# Nanobody designs against a GerMN domain-containing protein

The target was a GerMN domain-containing protein from Actinomycetes.

Target sequence: MAATAALAGCGISDAGPRNAGAPAVGGLNREGSELVRVYFLTPDGPWPATRPAPPGAGPQQALDALLGGPTAQERARGLDTALPAGSRVGVQTSAGTVDLRLPWTVAELAGAAVSQLVCTAAAAPGIPGGKPPVDVVVRVHEAGFEGSPWEVGCDETGTVVPRGHAPSG

Starting nanobody, numbered sequentially along the chain: QVQLVETGGGLVQAGGSLRLSCATSGFTSNIFISGWYRQAPGKERELVASITSDGSTRYADSVKGRFTISRDNAKNTISLEMNSLKPDDTAVYYCNIVQLNERKNRNWGQGTQVTVSS

In silico complex, binder last:
């Protein structure tokens, strides 16, 4: 929501971002800072936390930030994660596509954690091809599985949806 | 809370067939992915087949062409039809589902033993 315009005039972004040492308090795009969305959880569902990112930050940095969990300030505002601590996810990109290489099967994750991964990947900066997040395909490669990844996306409501149809064959 | 009950396992000779069934209940939102998994003694549990809500299926290479996954939304069951069984298919078979709003890890069911004799 452009409400994040609310960041400035009305004090509405009081729950807003903090920190990274950059002076980008409440700012949307100041001086070349990018904003990155990292999907954490509230009691009402997935929520994109916005953080400043260095220029050139890409999907790997977004997924690393996600797996690092909420900051202390984000936790104080009620943001949480369902993702296991201490894990890494491999990230590769191609035009309009992010491949995620998980150290788990999806059955080992809460469903909300799957949504955090997919929606953070789809919203990441730096995906070649310039597609809006809703058009990004996320290919999820599960640990130990010697088959095709499943292909998903994140819609405008933050819901994970299928992007491939069953069988090309 | 989600409950998963696997049935249909048993002892079968190589080349034989079995049909596994999984009764699902206790879910609170649409199921996004349904899957069958297996765990042989001394090995990690592995994904065998999955089906997404749009009907797309995926199979491990070792079972492709021999196994078929399906889901019956009216009966809330997930099935795995297994043909041309091999001794290497011997394992405990488990089903599971993914609901994208679910906050806690899913519990596994008891599983159902499949034993393929040579």
């Amino acid at each position: 929501m452009a409400a994040t315009a609310a960041l400035a005039g009305c004090g509405i972004s009081d729950a807003g971002p903090r920190n990274a040492g950059a002076p980008a308090v409440g700012g949307l795009n100041r001086e070349g800072s990018e904003l990155v969305r990292v999907y954490f959880l509230t009691p009402d569902g997935p929520w994109p936390a916005t953080r400043p990112a260095p220029p050139g930050a890409g999907p790997q940095q977004a997924l690393d930030a996600l797996l690092g969990g909420p900051t202390a300030q984000e936790r104080a505002r009620g943001l949480d994660t369902a993702l296991p601590a201490g894990s890494r996810v491999g990230v590769q990109t191609s035009a309009g596509t992010v491949d995620l290489r998980l150290p788990w099967t999806v059955a080992e994750l809460a469903g909300a954690a799957v949504s955090q991964l997919v929606c953070t990947a789809a919203a990441a900066p730096g995906i070649p091809g310039g597609k809006p997040p809703v058009d990004v395909v996320v290919r999820v490669h599960e640990a130990g599985f010697e088959g095709s990844p499943w292909e998903v996306g994140c819609d405008e409501t933050g819901t994970v949806v299928p992007r491939g149809h069953a069988p090309s064959g | 809370q989600v409950q998963l009950v696997e049935t249909g396992g048993g002892l079968v000779q190589a080349g034989g067939s079995l049909r596994l069934s999984c009764a699902t209940s206790g879910f609170t939102s649409n199921i996004f992915i349904s899957g069958w998994y297996r765990q042989a003694p001394g090995k990690e549990r592995e994904l065998v087949a999955s089906i997404t809500s749009d009907g797309s299926t995926r199979y491990a290479d070792s079972v492709k062409g021999r196994f078929t996954i399906s889901r019956d939304n009216a009966k809330n069951t997930i099935s795995l039809e297994m043909n041309s069984l091999k001794p290497d298919d011997t394992a405990v078979y488990y089903c599971n589902i993914v609901q994208l709003n679910e906050r806690k890890n899913r519990n596994w069911g008891q599983g159902t033993q499949v034993t393929v004799s040579s």

All structures and binding effects described here were predicted by computation, and none was measured.

Design 1. Arg58Ile + Asn96Gln changed the starting nanobody, the first parent. Arg58 in CDR2 had formed a salt bridge with target Glu142, lain against target Phe145 and Trp150, and hydrogen-bonded to the target's Ser148 backbone. Asn96 in CDR3 had touched target Ala107. The design came out far behind in the prediction and was dropped. It could not be placed reliably on the target, plausibly because isoleucine offers neither arginine's charge nor its hydrogen bonding, though Gln96 may have contributed.

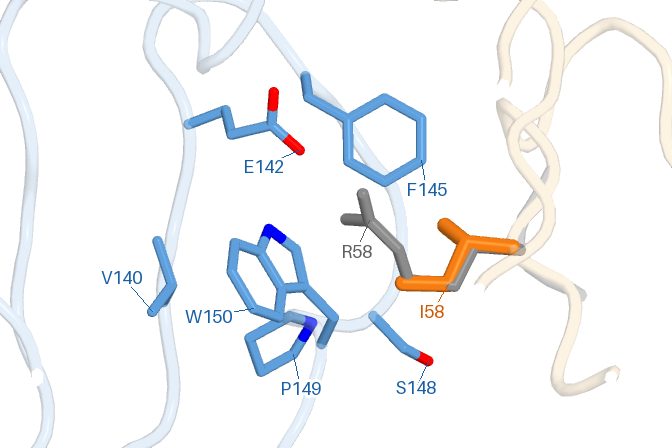
Arg58Ile is overlaid on the parent's pose near target Glu142, Phe145 and Trp150, with the old side chain gray, the new one orange and target residues blue. Each close-up shows one of several predicted models, with close polar atoms joined by dashes; the discussion ignores those that don't recur across predictions.

Design 2. Asp54Gln + Tyr59His altered CDR2, where Asp54 had rested on target Pro162 and Tyr59 had grazed target Phe145 and Gly147. A much weaker binder was expected, so the parent stayed. Both new residues kept those contacts, while binder Phe32 lost target Val152. Such a small shift did not explain the outcome.

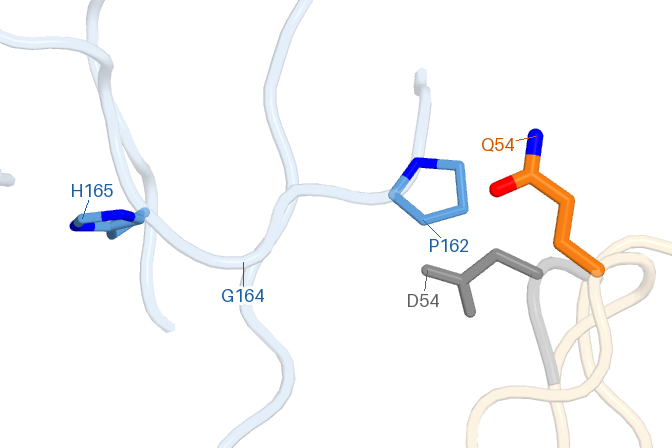
Asp54Gln is shown with target Pro162, Gly164 and His165.

Design 3. Lys104Glu + Asn105Pro changed neighboring CDR3 residues. Lys104 had brushed target Ala110, and Asn105 had hydrogen-bonded to that alanine's backbone. The pair came out ahead in the prediction and became the parent. Glu104 remained peripheral, whereas Pro105 lay against target Glu108, Leu109 and Ala110. Binder Tyr37 gained target Thr105, although binder Arg106 lost its hydrogen bonds to the target backbone. Proline may have stiffened the loop in a useful shape, but its effect was not isolated.

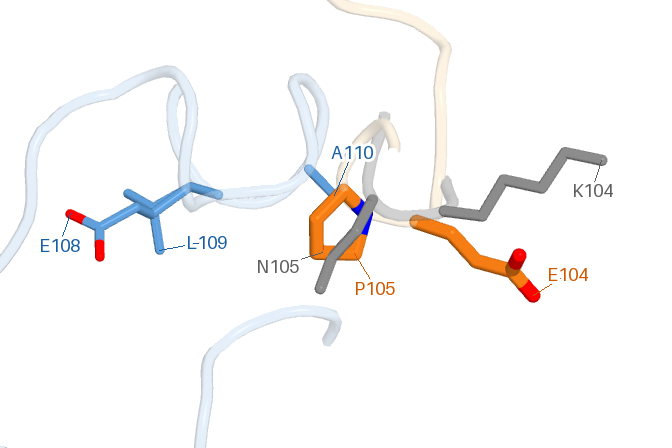
Asn105Pro and Lys104Glu are shown with target Glu108, Leu109 and Ala110.

Design 4. Leu100Phe + Glu104Tyr put aromatic rings into CDR3. Leu100 had touched target Val114 and Val160 and shared a backbone hydrogen bond with target Ala112; Glu104 had skimmed target Ala110. The result was expected to be a weaker binder and was set aside. Phe100 added target Gly111 and Trp150 but lost the backbone bond, and Tyr104 gained nothing. Binder Phe32 lost target Val160, and binder Asp61 lost a backbone bond to target Glu146, suggesting that the ring at 100 displaced its surroundings.

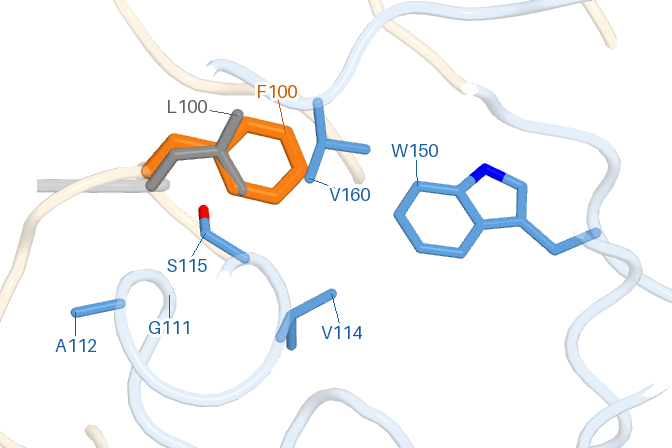
Leu100Phe is shown with target Gly111, Ala112, Val114, Trp150 and Val160.

Design 5. Tyr59His + Val98Ala + Arg103Ser spanned CDR2 and CDR3. Tyr59 had skirted the target's Phe145–Gly147 loop, and Val98 had touched target Val106. Arg103 had lain along target Leu41 and hydrogen-bonded to the target's Thr42 and Pro43 backbone. The prediction put this design far behind, leaving the parent unchanged. His59 stayed marginal, Ala98 hardly reached target Val106, and Ser103 made only glancing contacts. The shorter CDR3 side chains probably could not span the gap.

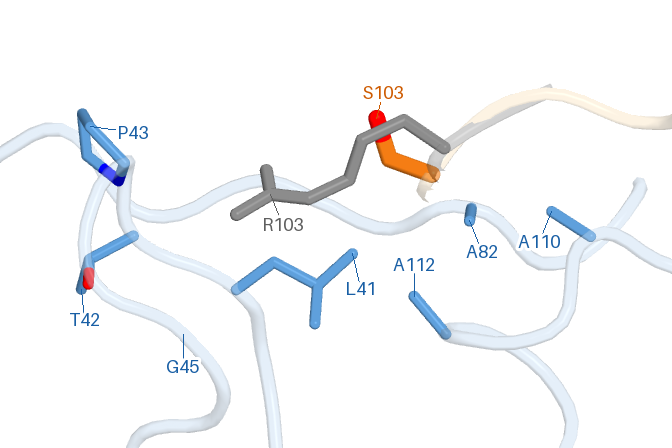
Arg103Ser is shown with target Leu41, Thr42 and Pro43.

Design 6. Thr52Val + Val98Arg + Glu104Arg replaced residues that had touched target Pro162, Val106 and, lightly, Ala110, respectively. It was expected to be a far weaker binder and was not kept. Val52 and Arg104 made the same contacts as before, while Arg98 hydrogen-bonded to the backbone of target Val106, Ala107 and Leu109. Those bonds may not have repaid the cost of burying a large charged group where valine had fitted.

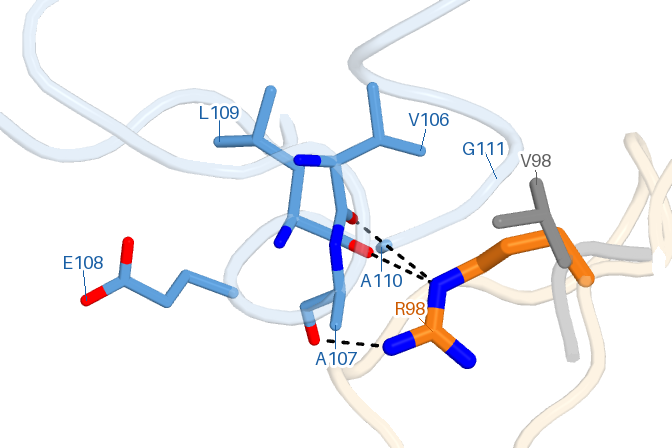
Val98Arg is shown with target residues Val106 through Gly111.

Design 7. Phe32Leu + Glu104Ile changed CDR1 and CDR3. Phe32 had covered target Trp150, Val152, Val160, Val161 and Pro162, while Glu104 had only brushed target Ala110. Expected to be a stronger binder, this design became the parent. Leu32 retained just target Trp150 and Val160, Ile104 stayed peripheral, and binder Leu100 lost target Val160 and its backbone bond to target Ala112. The contacts did not explain the gain; an easier fit for leucine and removal of the charge at 104 were both possibilities.

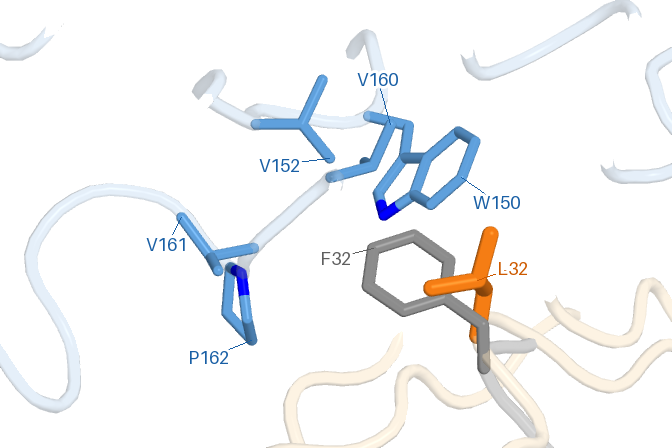
Phe32Leu is shown with target Trp150, Val152, Val160, Val161 and Pro162.

Design 8. Glu102Ser + Arg103Thr shortened adjacent CDR3 side chains. Glu102 had made backbone hydrogen bonds with target Gly111 and Ala112, and Arg103 had reached target Leu41 and the Thr42 backbone. The design fell far behind in the prediction and was discarded. Ser102 preserved the backbone bonds, but Thr103 lost the arginine's contacts, making it the likelier cause. Binder Leu32 gained target Pro162, while binder Tyr37 lost target Thr105 and binder Asp61 its backbone bond to target Glu146.

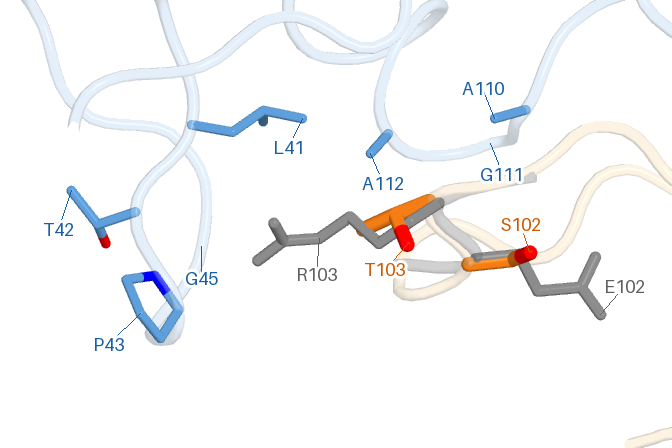
Arg103Thr and Glu102Ser are shown with target Leu41, Thr42, Gly111 and Ala112.

Design 9. Asp54Thr + Arg103Ser replaced the aspartate beside target Pro162 and the arginine that reached target Leu41 and Thr42. The parent was retained, since the variant was expected to be a much weaker binder. No dependable binding arrangement emerged. Losing Arg103 again was a plausible cause, but design 2 had also cast suspicion on changing Asp54.

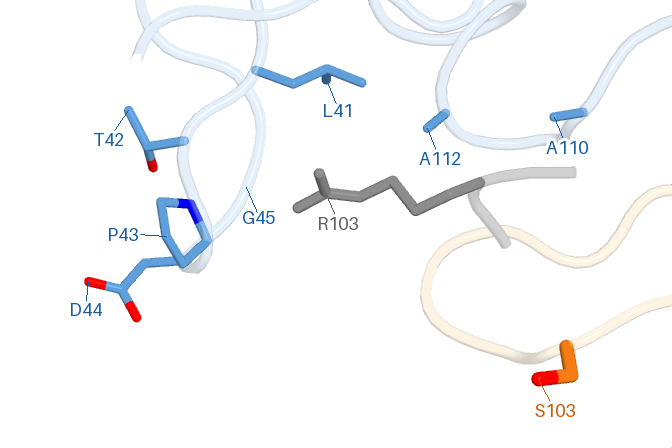
Arg103Ser is overlaid on the parent's pose near target Leu41, Thr42 and Pro43.

Design 10. Arg58Tyr + Pro105Thr replaced the salt-bridge partner of target Glu142 and the proline against target Glu108 and Leu109. This pair came out far behind in the prediction and was dropped. Its position on the target was uncertain. Tyrosine could in principle meet the target's aromatic rings but could not supply a positive charge, and threonine may also have loosened CDR3.

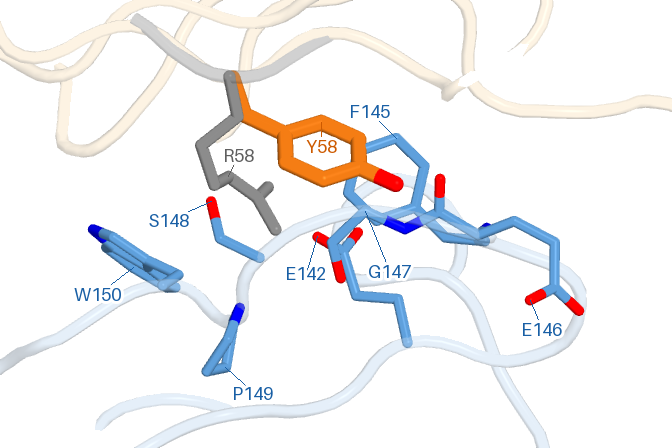
Arg58Tyr is overlaid on the parent's pose near target Glu142, Phe145 and Trp150.

Design 11. Val98Asn + Arg103Ile changed the residues contacting target Val106 and target Leu41 and Thr42, respectively. A weaker binder was expected, and the parent stood. Asn98 traded nonpolar contact for hydrogen bonds to the backbone of target Val106 and Leu109, while Ile103 only grazed target Leu41 and nearby alanines. Hydrophobic character apparently could not replace arginine's reach and hydrogen bonding, though Asn98 may have shared the cost.

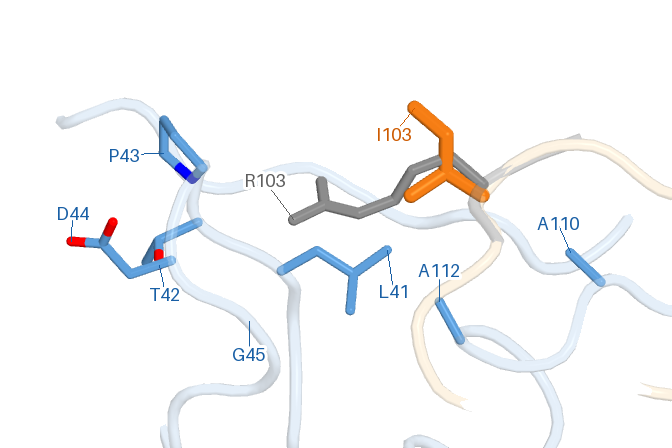
Arg103Ile is shown with target Leu41, Thr42, Ala110 and Ala112.

Design 12. Asp54Ser + Arg58Trp altered the CDR2 residues that had met target Pro162 and target Glu142, Phe145, Ser148 and Trp150, respectively. The prediction left it far behind the parent, which was kept. The complex could not be modelled with confidence. Tryptophan's bulk probably did not make up for the missing salt bridge, although Ser54 was not tested alone.

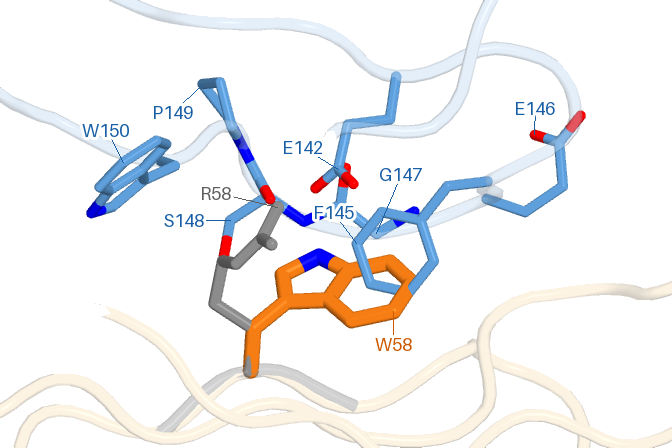
Arg58Trp is overlaid on the parent's pose near target Glu142, Phe145 and Trp150.

Design 13. Leu32Asp + Arg58Leu + Tyr59Glu replaced the leucine on target Trp150 and Val160, the arginine paired with target Glu142, and the tyrosine skirting target Phe145–Gly147. It was expected to be a far weaker binder and was abandoned. No reliable placement was found. Besides losing the salt bridge, it brought negative charge to a hydrophobic patch and near the target's Glu146, either of which could have hurt.

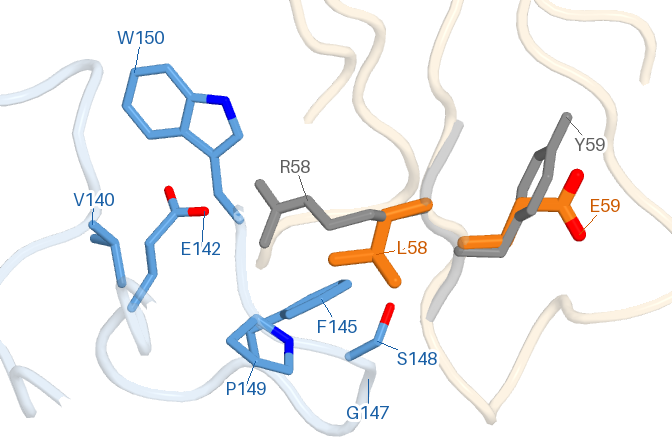
Arg58Leu and Tyr59Glu are overlaid on the parent's pose near target Glu142, Phe145, Gly147 and Trp150.

Design 14. Glu102Leu + Arg103His changed the residue backbone-bonded to target Gly111 and Ala112 and the one reaching target Leu41 and Thr42. It came out behind in the prediction and was not adopted. Leu102 kept the backbone bonds, and His103 touched target Leu41 and Ala112 but missed the Thr42 hydrogen bond. That loss may have outweighed the contacts regained by binder Leu32 and Leu100. Binder Tyr37 also lost target Thr105.

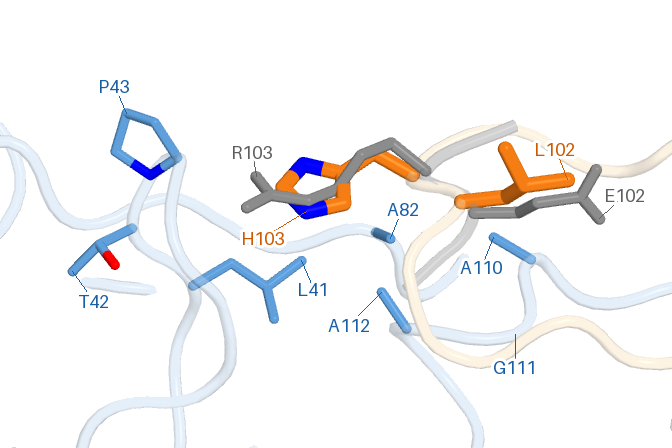
Arg103His and Glu102Leu are shown with target Leu41, Thr42, Gly111 and Ala112.

Design 15. Val98Ile + Ile104Glu enlarged the residue against target Val106 and restored glutamate at the edge of target Ala110. A much weaker binder was expected, so the parent remained. Both positions kept their contacts, and only binder Tyr37's contact with target Thr105 disappeared. Crowding at 98 or a partial reversal of design 7's gain was possible, but the contacts gave no clear explanation.

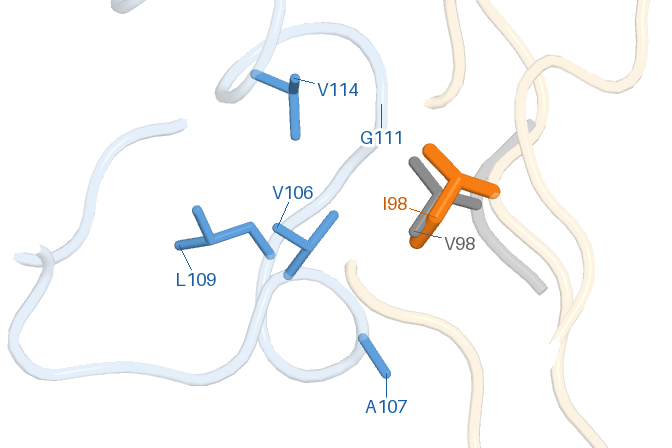
Val98Ile is shown with target Val106, Ala107, Leu109, Gly111 and Val114.

Design 16. Ile33Phe + Pro105Asn replaced the CDR1 isoleucine on target Trp150 and the proline on target Glu108 and Leu109. The design came out far behind in the prediction and was dropped. Phe33 added target Val106, Asn105 recovered its hydrogen bond to the target's Ala110 backbone, and binder Asn101 bonded to target Ser115. Despite these additions, the larger ring may have fitted poorly, or CDR3 may have lost proline's rigidity.

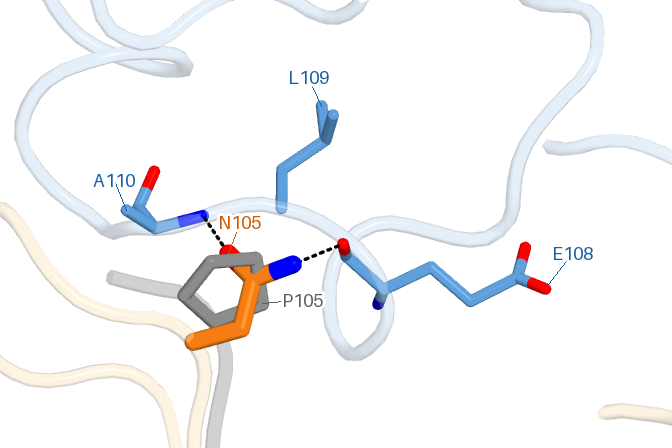
Pro105Asn is shown with target Glu108, Leu109 and Ala110.

Design 17. Gln99Ser + Ile104Met changed CDR3 residues that had lightly touched target Gly111 and Ala110, respectively. The prediction put it about level with the parent, which was retained. Both contacts stayed faint, and binder Pro105 gained target Ala110. Neither side chain seemed to carry much of the interface.

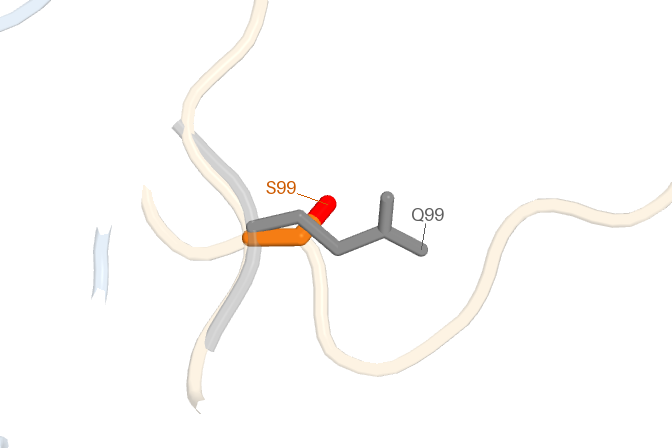
Gln99Ser is shown, with no target residue near enough to be drawn.

Design 18. Thr52Ala + Glu102Ser + Arg106Ser shortened three side chains. Thr52 had touched target Trp150, Glu102 had been backbone-bonded to target Gly111 and Ala112, and Arg106 had lacked any stable target contact. This design was expected to be a stronger binder and became the parent. Ala52 met target Trp150 and Pro162, Ser102 hydrogen-bonded to the same target backbone, and Ser106 remained unengaged. Binder Leu32 gained target Val114 and Pro162. Smaller side chains may have allowed closer seating, though none could be credited alone.

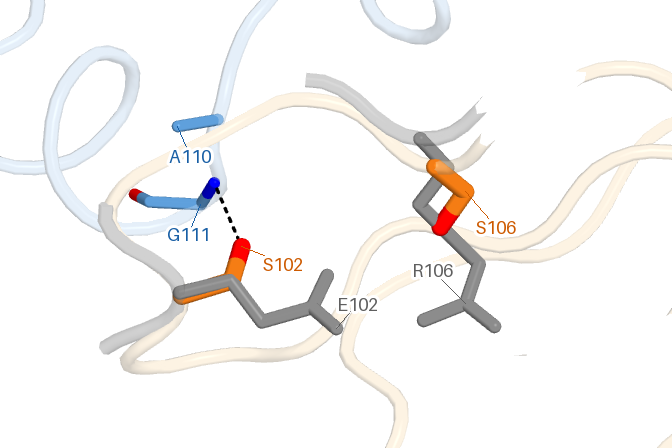
Glu102Ser and Arg106Ser are shown with target Ala110 and Gly111.

Design 18 was the best overall, with a confidently modelled interface, and was expected to be a far stronger binder than the start. It carried Phe32Leu + Thr52Ala + Glu102Ser + Lys104Ile + Asn105Pro + Arg106Ser.

Final sequence: QVQLVETGGGLVQAGGSLRLSCATSGFTSNILISGWYRQAPGKERELVASIASDGSTRYADSVKGRFTISRDNAKNTISLEMNSLKPDDTAVYYCNIVQLNSRIPSNWGQGTQVTVSS

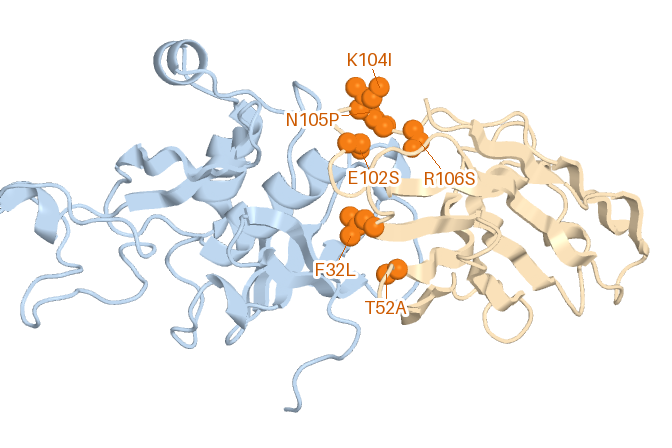
The final complex is shown with the target pale blue, the binder pale orange and the side chains that differ from the start as orange spheres.

The predictions favored arginine at binder positions 58 and 103, with the caveat that every substitution was tested alongside others. Arg58 paired with target Glu142 and lay against target Phe145 and Trp150, while Arg103 reached along target Leu41 to the Thr42 backbone. Every design replacing either came out behind. The target's hydrophobic surface around Val114, Trp150, Val160 and Pro162 was best served by modest nonpolar side chains: binder Leu32, Ile33 and Ala52. Binder Asp54 was best left beside target Pro162.

Along the target's Val106–Ala112 stretch, the predictions favored valine at binder position 98 and proline at 105, with framework Tyr37 and Trp108 against target Ala107. Binder position 102 worked mainly through its backbone and accepted serine, and 104 accepted isoleucine or methionine. They disfavored aromatic rings at binder positions 33 and 100, any tested replacement of Val98 or Tyr59, and negative charge at 32. Added contacts or hydrogen bonds were not by themselves a sign of stronger predicted binding.